A helical minibinder for the ribosomal silencing factor RsfS

The target, ribosomal silencing factor RsfS from Chloroflexota, posed a problem of mixed chemistry. Its site combined aromatic and aliphatic side chains with charges of both signs, so a binder had to cover a greasy surface while accommodating its polar neighbors. All structures and binding outcomes described here were predicted by computation, and none was measured.

Target sequence: MKREVLLDTLELAHKIVDILDEKQGEDILFLDIREVSTLSEYFIICTGSSVRQVQALIKTVKREIKKEYGVNPRIEGEAQAGWMLADYGDLILHVFSPDRRDFYRLEELWSDGKTVLHLQ

Starting binder sequence: NEKERIYRILQLYVQILMEFALILRALRRLAEKSKNKKKIKKEISEANSSTFDTIYYIFDKADEDPSDDSAEEILEKIIKILEKIIEIIILLLQ

Co-folded model of the target and the binder:
């Protein structure tokens, strides 16, 4: 089987987790949702302590992933609203402010997914 | 109590709307292959804006001591967005 894909989605997810951790993202949850969803394969959920931190985390991930892998996400949401996402296709990064993460409880919605990693 | 029930309803609405955002993301990827791509992308963008505006509205209402009237109003917005998502799916199937 000829392999054309240079970027493994799992490798990308672990790199994003490392970047978030280095930039002091909080409560980083990496979920494998392949068995419960056809819309995506992986979620990464992270808390930024402020509106500025939410924006900074997304911005840093975008910059570093482009630098290392040449890949850009589609950005949705607004830092001022306390929620942003970076859509890499089969992997979606969600960054919330603390109050919005508590309100939404995204991880409860996909509780049937498999937790790959949880950095608190 | 009644206030706790209303907050749980609004929480469920935000979860539904975030699912709409994910669906619209998937539809946008499918729209890249469509002959009607320009029109479909426009409809997706409008539905996506409505989805996020409604999420922001819920956050505001949750902060302002919401009521059954608030919950009903927001449900009407959700239904309108769902109707638009269905229209987009129909366009994609053509």
């Amino acid at each position: 089987m000829k392999r054309e894909v240079l970027l493994d989605t799992l490798e990308l997810a672990h790199k994003i987790v490392d970047i978030l951790d280095e930039k002091q993202g909080e409560d980083i949850l990496f979920l494998d949702i392949r068995e419960v969803s056809t819309l995506s394969e992986y979620f990464i959920i992270c808390t930024g302590s402020s509106v500025r931190q939410v924006q900074a985390l997304i911005k840093t991930v975008k910059r570093e992933i482009k630098k290392e892998y040449g890949v850009n996400p589609r950005i949705e949401g607004e830092a001022q609203a306390g929620w942003m996402l970076a859509d890499y296709g089969d992997l979606i990064l969600h960054v919330f402010s603390p109050d919005r993460r508590d309100f939404y409880r995204l991880e409860e919605l996909w509780s049937d997914g498999k937790t790959v990693l949880h950095l608190q | 109590n009644e206030k706790e029930r209303i907050y749980r309803i609004l929480q469920l609405y935000v979860q539904i709307l975030m699912e709409f955002a994910l669906i619209l993301r998937a539809l946008r990827r499918l729209a890249e292959k469509s002959k009607n791509k320009k029109k479909i992308k426009k409809e997706i963008s409008e539905a996506n804006s409505s989805t996020f505006d409604t999420i922001y509205y819920i956050f505001d209402k949750a902060d302002e001591d919401p009521s059954d009237d608030s919950a009903e109003e927001i449900l009407e917005k959700i239904i309108k967005i769902l109707e638009k998502i269905i229209e987009i799916i129909i366009l994609l199937l053509q």

The binder presented two helices to the site. The first ran past the target's Phe103, Tyr104, Trp110 and Leu39, and the second past its Glu76, Trp83 and Arg100. Each step made one or more swaps in the working design, the best binder so far, and was compared with it.

The first step put phenylalanine in place of Met18, a first-helix residue that lay against the target's Trp83 and Tyr104. Predicted affinity increased, and the swap was kept. The new ring touched the target's Phe43, Trp83 and His94. A flat, rigid side chain probably suited this aromatic cluster better than a flexible thioether did.

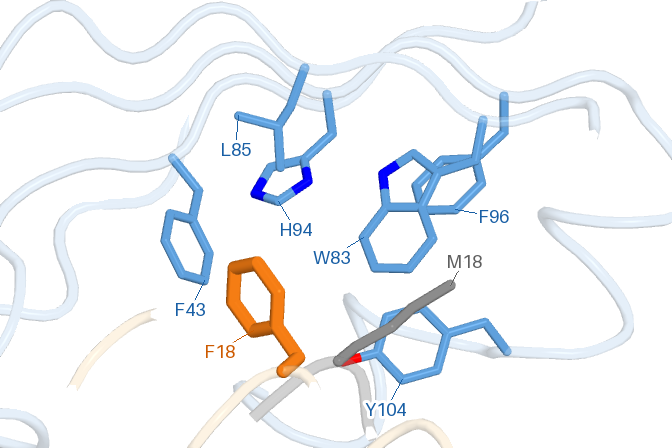
Phenylalanine in place of Met18 near the target's Phe43, Trp83, His94 and Tyr104, with the old side chain gray, the new one orange and target residues blue. Each close-up shows one of several predicted models, with close polar atoms joined by dashes; the text goes by what most predictions agree on, which may be fewer bonds.

The next step brought methionine in place of Gln15, alanine in place of Leu22 and tyrosine in place of Ile55. The old residues touched the target's Leu109, Leu39 and Trp83, respectively. The variant ranked far worse and was dropped. Each replacement kept that partner, but the binder's Arg25 lost its hydrogen bond to the backbone of the target's Leu39. Shrinking one hydrophobic side chain while enlarging another may have shifted the helices.

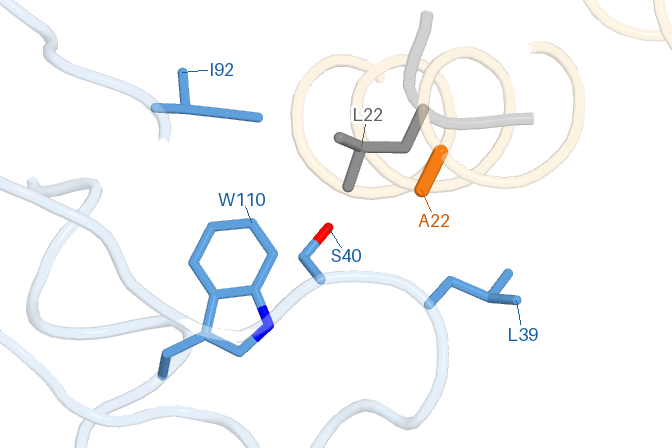
Alanine in place of Leu22, with the target's Leu39, Ile92 and Trp110.

On the second helix, histidine was tried in place of Phe52, tyrosine in place of Phe59 and proline in place of Asp63. Phe52 had touched the target's Glu76 and Leu85, Phe59 its Trp83, Arg100 and Phe103, and Asp63 had formed a salt bridge with Arg100. These swaps were predicted to impair binding and were discarded. His52 hydrogen-bonded to Glu76 and Tyr59 reached the target's Tyr104, but Pro63 merely rested on Phe103. The lost salt bridge and proline's tendency to disturb helices were both plausible costs.

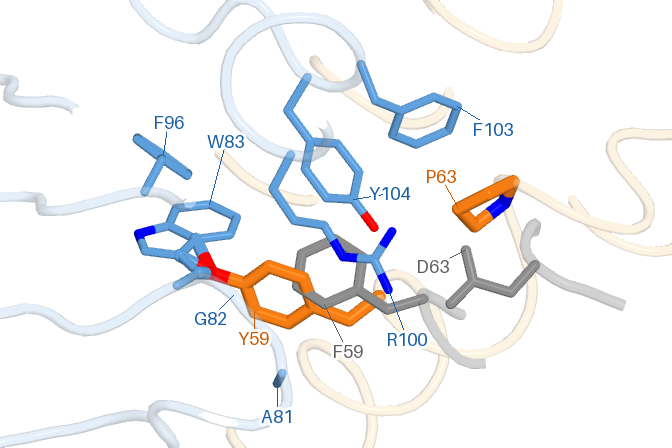
Tyrosine in place of Phe59 and proline in place of Asp63, with the target's Ala81, Arg100, Phe103 and Tyr104.

Asparagine then went in place of Tyr56, which lay along the target's Gly77, Glu78 and Ala81 and hydrogen-bonded to the Gly77 backbone. The modelled interaction got stronger, and Asn56 joined the working design. It formed a hydrogen bond with the target's Arg100, while the binder's Phe52 regained contact with Trp83. A compact amide may have fitted this polar edge more easily than a large ring.

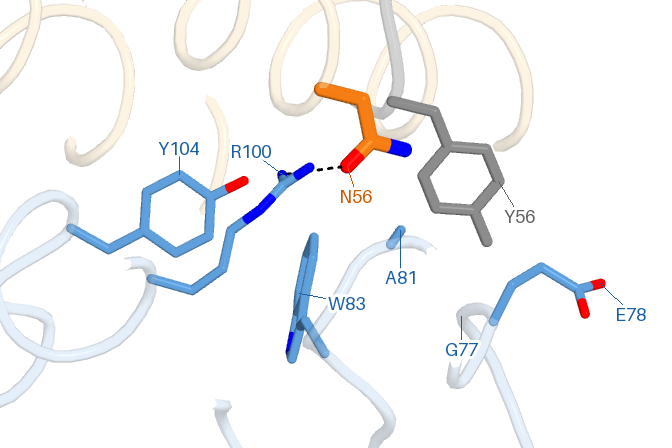
Asparagine in place of Tyr56, with the target's Gly77, Glu78, Ala81 and Arg100.

The following step placed isoleucine at Val14, which sat against the target's Tyr104, and lysine at Ala26, which only grazed its Leu39. Predicted affinity decreased sharply, and neither swap was retained. Ile14 still met Tyr104, and Lys26 lay on Leu39 and hydrogen-bonded to the target's Thr38 backbone. However, the binder's Phe18 and Ile55 both lost contact with Tyr104, suggesting that added bulk had pushed the surfaces apart.

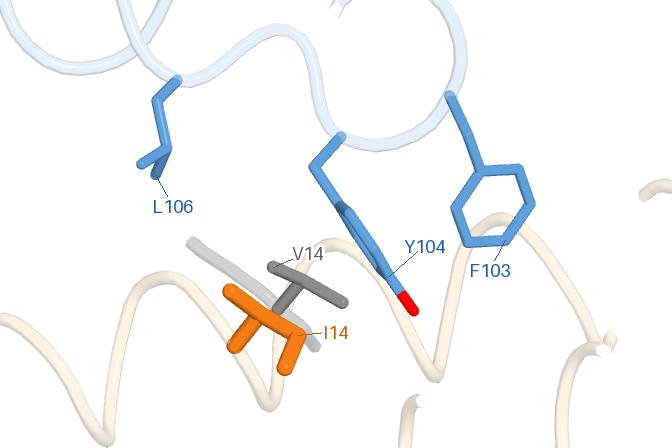
Isoleucine in place of Val14, with the target's Phe103, Tyr104 and Leu106.

Next came leucine in place of Phe59 and valine in place of Ala62. The phenylalanine touched the target's Asp99, Arg100, Phe103 and Tyr104, and the alanine touched Phe103. This variant was predicted to bind much more weakly and was set aside. Leu59 lay against the target's Ala81, Arg100 and Tyr104, and Val62 stayed on Phe103, but the binder's Ile58 lost that ring and Asn56 lost its hydrogen bond. The branched valine may have crowded Phe103, although its effect was not separated from the leucine's.

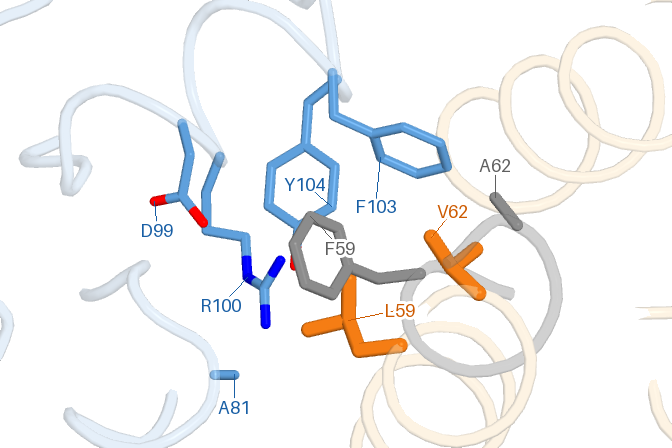
Leucine in place of Phe59 and valine in place of Ala62, with the target's Ala81, Arg100, Phe103 and Tyr104.

Another step combined valine in place of Phe18, valine in place of Ile23 and methionine in place of Phe59. Phe18 now contacted the target's Trp83, Phe96, Tyr104 and Leu106, Ile23 brushed Leu39, and Phe59 lay as before. The combination ranked worse, leaving the working design unchanged. Val23 remained peripheral and Met59 kept most of the old partners, but Val18 could not reach Phe96. An underfilled aromatic cluster was one likely cause.

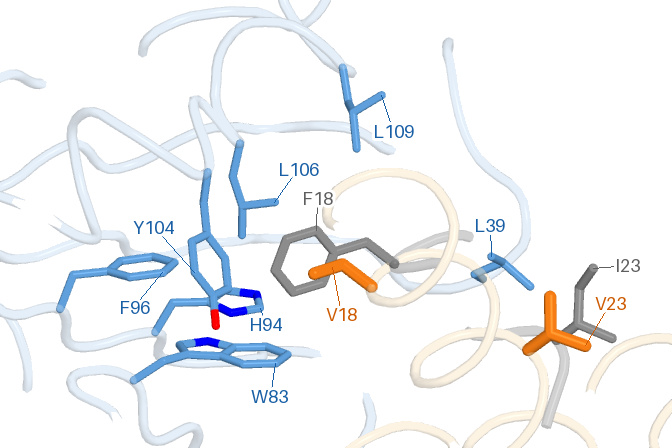
Valine in place of Phe18 and of Ile23, with the target's Leu39, Trp83, Phe96 and Tyr104.

Lysine was then tested in place of Arg25, isoleucine in place of Phe52 and glycine in place of Phe59. Arg25 paired with the target's Asp87, touched Ile92 and hydrogen-bonded to the backbone at Leu39 and Gly89. Phe52 covered the target's Glu76, Trp83 and Leu85, and Phe59 still lay among Asp99, Arg100, Phe103 and Tyr104. The set was predicted to improve binding and was carried forward. Lys25 preserved the salt bridge and the Gly89 bond, Ile52 rested on Trp83, and Gly59 made little contact. Elsewhere, the binder's Asn56 gave up Arg100 and met Ala81, its Asp60 paired with Arg100, and its Ile55 backbone hydrogen-bonded to Tyr104. Removing the rings may have let the second helix settle closer.

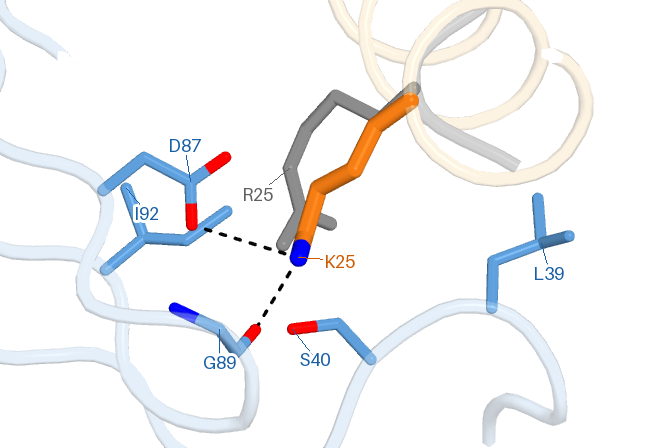
Lysine in place of Arg25, with the target's Leu39, Asp87, Gly89 and Ile92.

The next swaps were leucine in place of Gln15, which skimmed the target's Arg105 and Leu109, and histidine in place of Ser45, which had no lasting partner. Predicted affinity stayed about the same, and the pair was not adopted. Leu15 settled against Leu109, while His45 found no partner either. The added hydrophobic contact apparently offered little.

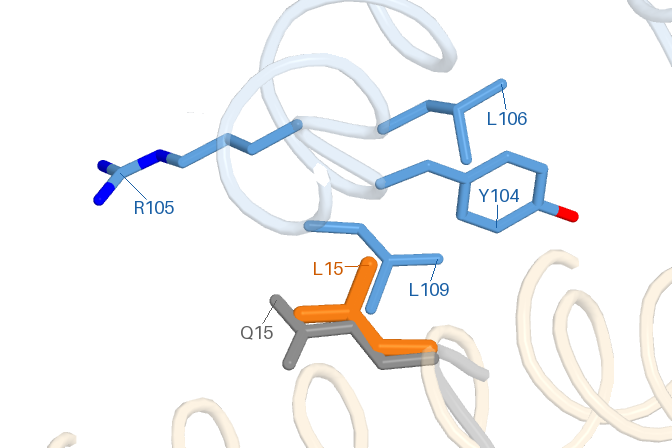
Leucine in place of Gln15, with the target's Tyr104, Arg105 and Leu109.

On the first helix, arginine went in place of Gln11 and isoleucine in place of Glu19. Gln11 touched the target's Phe103 and hydrogen-bonded to its backbone, while Glu19 lay on Leu109. The resulting binder was predicted to bind more tightly and became the working design. Arg11 kept the Phe103 contacts and also lay along the target's Arg105, despite their like charges. Ile19 gave Leu109 a nonpolar partner. The gain could have come from the longer arginine, from removing a carboxylate beside a leucine, or from both.

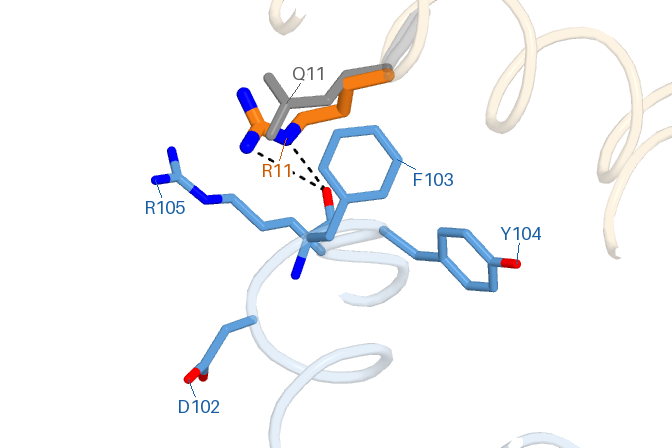
Arginine in place of Gln11, with the target's Asp102, Phe103 and Arg105.

A further step introduced asparagine in place of Arg11, tyrosine in place of Phe18 and phenylalanine in place of Ile19. The outgoing residues touched, in turn, the target's Phe103 and Arg105, its cluster around Trp83, and its Leu109. The modelled interaction got much weaker, and the swaps were abandoned. Asn11 hydrogen-bonded to Arg105 and the nearby target backbone, and Phe19 added contact with Trp110. Tyr18 hydrogen-bonded to the target's His94 but left Trp83, Phe96 and Tyr104. Its hydroxyl may have displaced the ring, at a cost the new bonds did not repay.

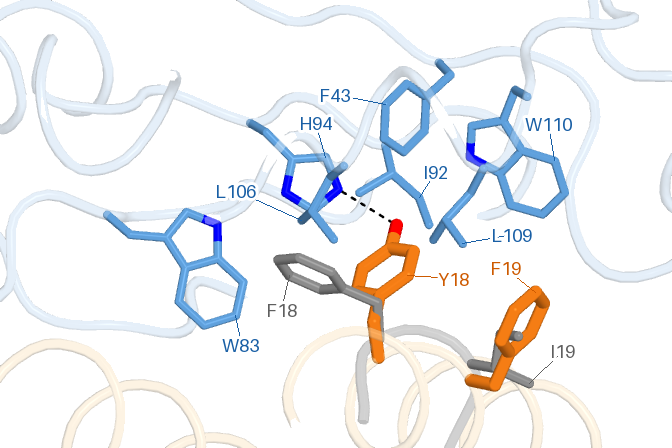
Tyrosine in place of Phe18 and phenylalanine in place of Ile19, with the target's Trp83, His94, Leu109 and Trp110.

Glutamate was next put in place of Ser45, still without a steady partner, and threonine in place of Ile58, which lay on the target's Phe103. The design ranked better, and both swaps were kept. Glu45 formed a salt bridge with the target's Arg74, whereas Thr58 only brushed Phe103. The new charge pair was a likely contributor, though the swaps were not tested separately.

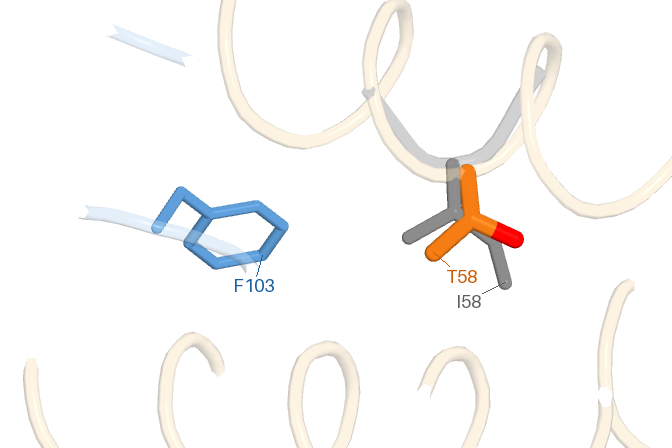
Threonine in place of Ile58, with the target's Phe103.

Lysine then went in place of both Tyr7, which touched the target's Phe103, and Leu12, which had no persistent target contact. The modelled interaction was essentially unchanged, so the working design stood. Lys7 also lay against Phe103, perhaps substituting its methylene chain for the ring, and Lys12 found no partner.

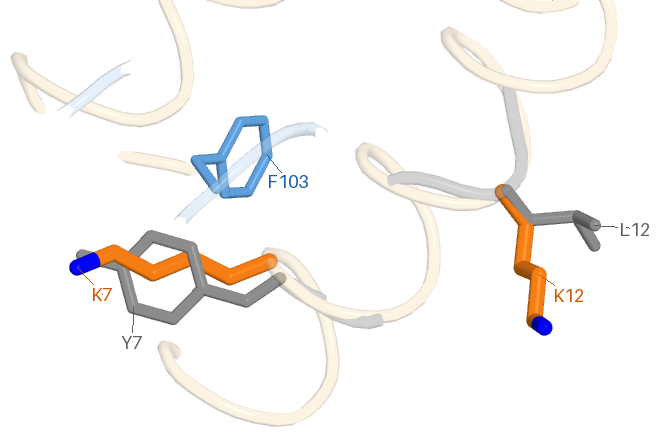
Lysine in place of Tyr7 and of Leu12, with the target's Phe103.

Lysine in place of Leu12, a residue clear of the target, was also tried alone. It ranked about the same and was not kept. Lys12 again made no steady contact. Together with the preceding step, this suggested that position 7 also tolerated lysine.

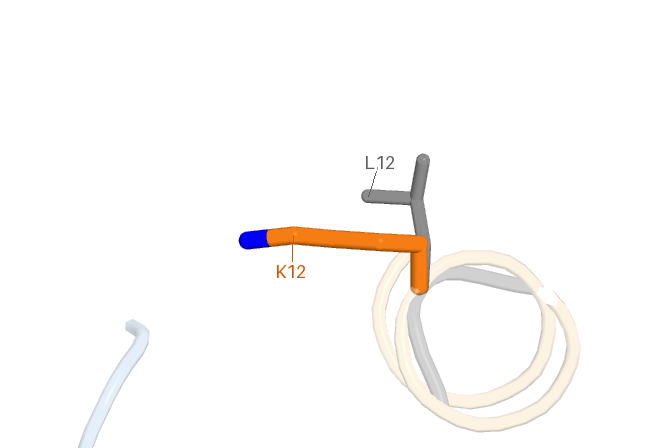
Lysine in place of Leu12, with no target residue close enough to be drawn.

The next step put alanine in place of Val14, glutamine in place of Arg29 and glutamate in place of Asp63. Val14 touched the target's Tyr104, while Arg29 and Asp63 formed salt bridges with its Asp90 and Arg100, respectively. Predicted affinity increased, and all three were carried forward. Ala14 stayed on Tyr104, Gln29 lost steady contact, and Glu63 held Arg100 despite lying near the target's Asp99. The binder's Arg11 gained a hydrogen bond to the Asp102 backbone, and its Thr58 settled on Phe103. A smaller residue at position 14 may have allowed this closer approach.

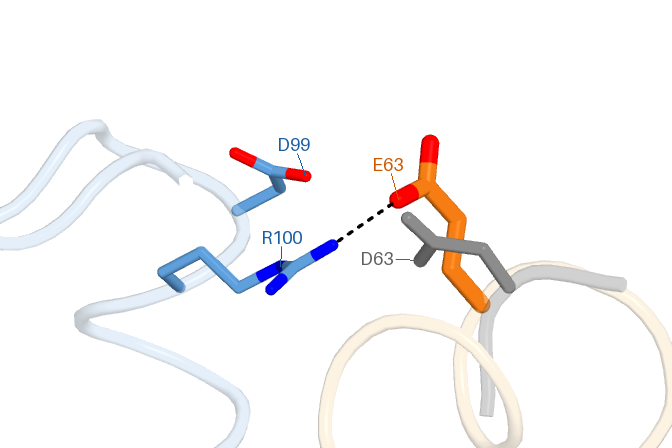
Glutamate in place of Asp63, with the target's Asp99 and Arg100.

Valine in place of Ile52 was then paired with lysine in place of Ala62. The old residues rested on the target's Trp83 and Phe103, respectively. The variant was predicted to bind more weakly and was dropped. Both partners were retained and Val52 also touched the target's Glu76, so the contacts did not explain the decline.

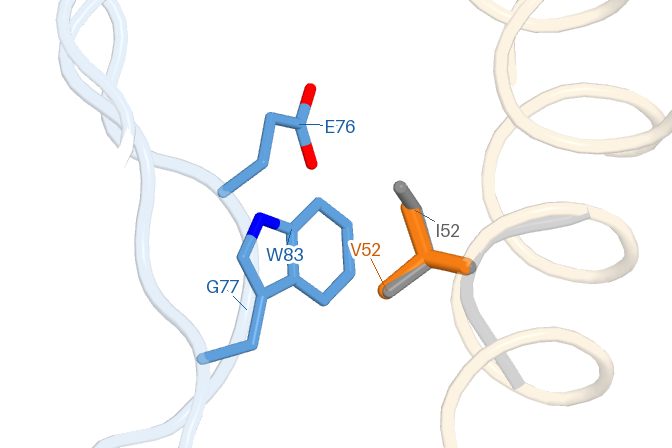
Valine in place of Ile52, with the target's Glu76, Gly77 and Trp83.

Another variant had leucine in place of Ala26, glutamine in place of Gly59 and aspartate in place of Glu63. Ala26 grazed the target's Leu39, Gly59 skimmed its Arg100, Phe103 and Tyr104, and Glu63 paired with Arg100. These swaps were predicted to impair binding severely and were discarded. Leu26 pressed on Leu39, Asp63 kept the salt bridge, and Gln59 hydrogen-bonded to Tyr104 and the target's Ala81 backbone. Meanwhile, the binder's Ile55 lost its backbone bond to Tyr104 and its Leu10 left Phe103. The larger side chains may have acted as wedges.

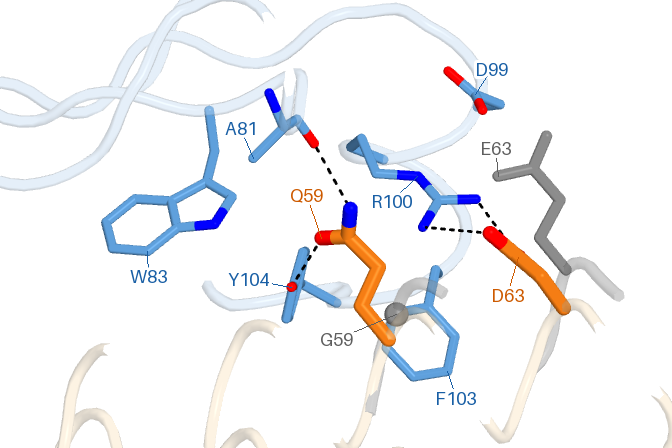
Glutamine in place of Gly59 and aspartate in place of Glu63, with the target's Ala81, Arg100 and Tyr104.

Methionine was then tried in place of Ala14, which sat on the target's Tyr104, along with aspartate in place of Glu63, the partner of its Arg100. The pair ranked far worse and was not retained. Both contacts survived, but the binder's Arg11 and Gln15 lost hydrogen bonds to the target backbone at Asp102, Tyr104 and Arg105. Since aspartate had served at position 63 in earlier working designs, crowding by methionine seemed the likelier cause.

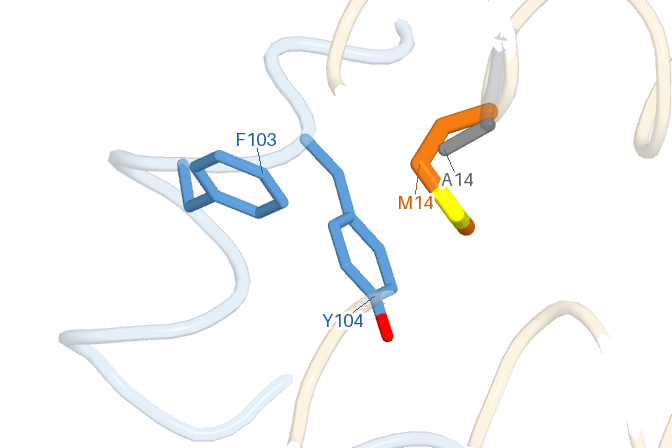
Methionine in place of Ala14, with the target's Phe103 and Tyr104.

The best design overall was the working design that had acquired Ala14, Gln29 and Glu63. It ranked far better than the starting binder, and its interface was predicted with confidence.

Final binder sequence: NEKERIYRILRLYAQILFIFALILKALRQLAEKSKNKKKIKKEIEEANSSTIDTINYTGDKAEEDPSDDSAEEILEKIIKILEKIIEIIILLLQ

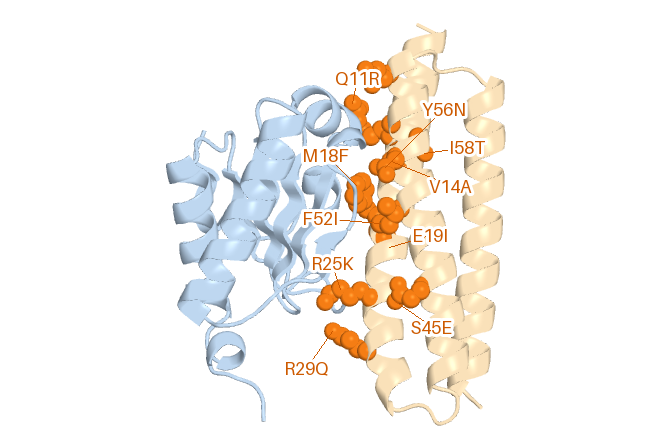
The whole final complex, with the target pale blue, the binder pale orange and the side chains that differ from the start as orange spheres.

The predictions favored a hydrophobic center built around the binder's Phe18, set among the target's Trp83, His94, Phe96, Tyr104 and Leu106. Aliphatic binder residues surrounded it, with Ile19 on Leu109, Leu22 on Leu39, Phe43 and Trp110, and Ile52 and Ile55 on Trp83. At the rim they favored complementary charges: the binder's Lys25 for the target's Asp87, Glu45 for Arg74, and Asp60 and Glu63 for Arg100. The binder's Arg11 and Gln15 supplied hydrogen bonds to the target backbone from Asp102 to Arg105.

Where the helices ran close to the target, the predictions favored small side chains, namely alanine at binder positions 14, 26 and 62, asparagine at 56 and glycine at 59. They argued against added bulk at those positions, against valine or tyrosine at 18, and against proline at 63. Most of these preferences were inferred from grouped swaps, and only Phe18 and Asn56 were predicted to improve binding when introduced alone.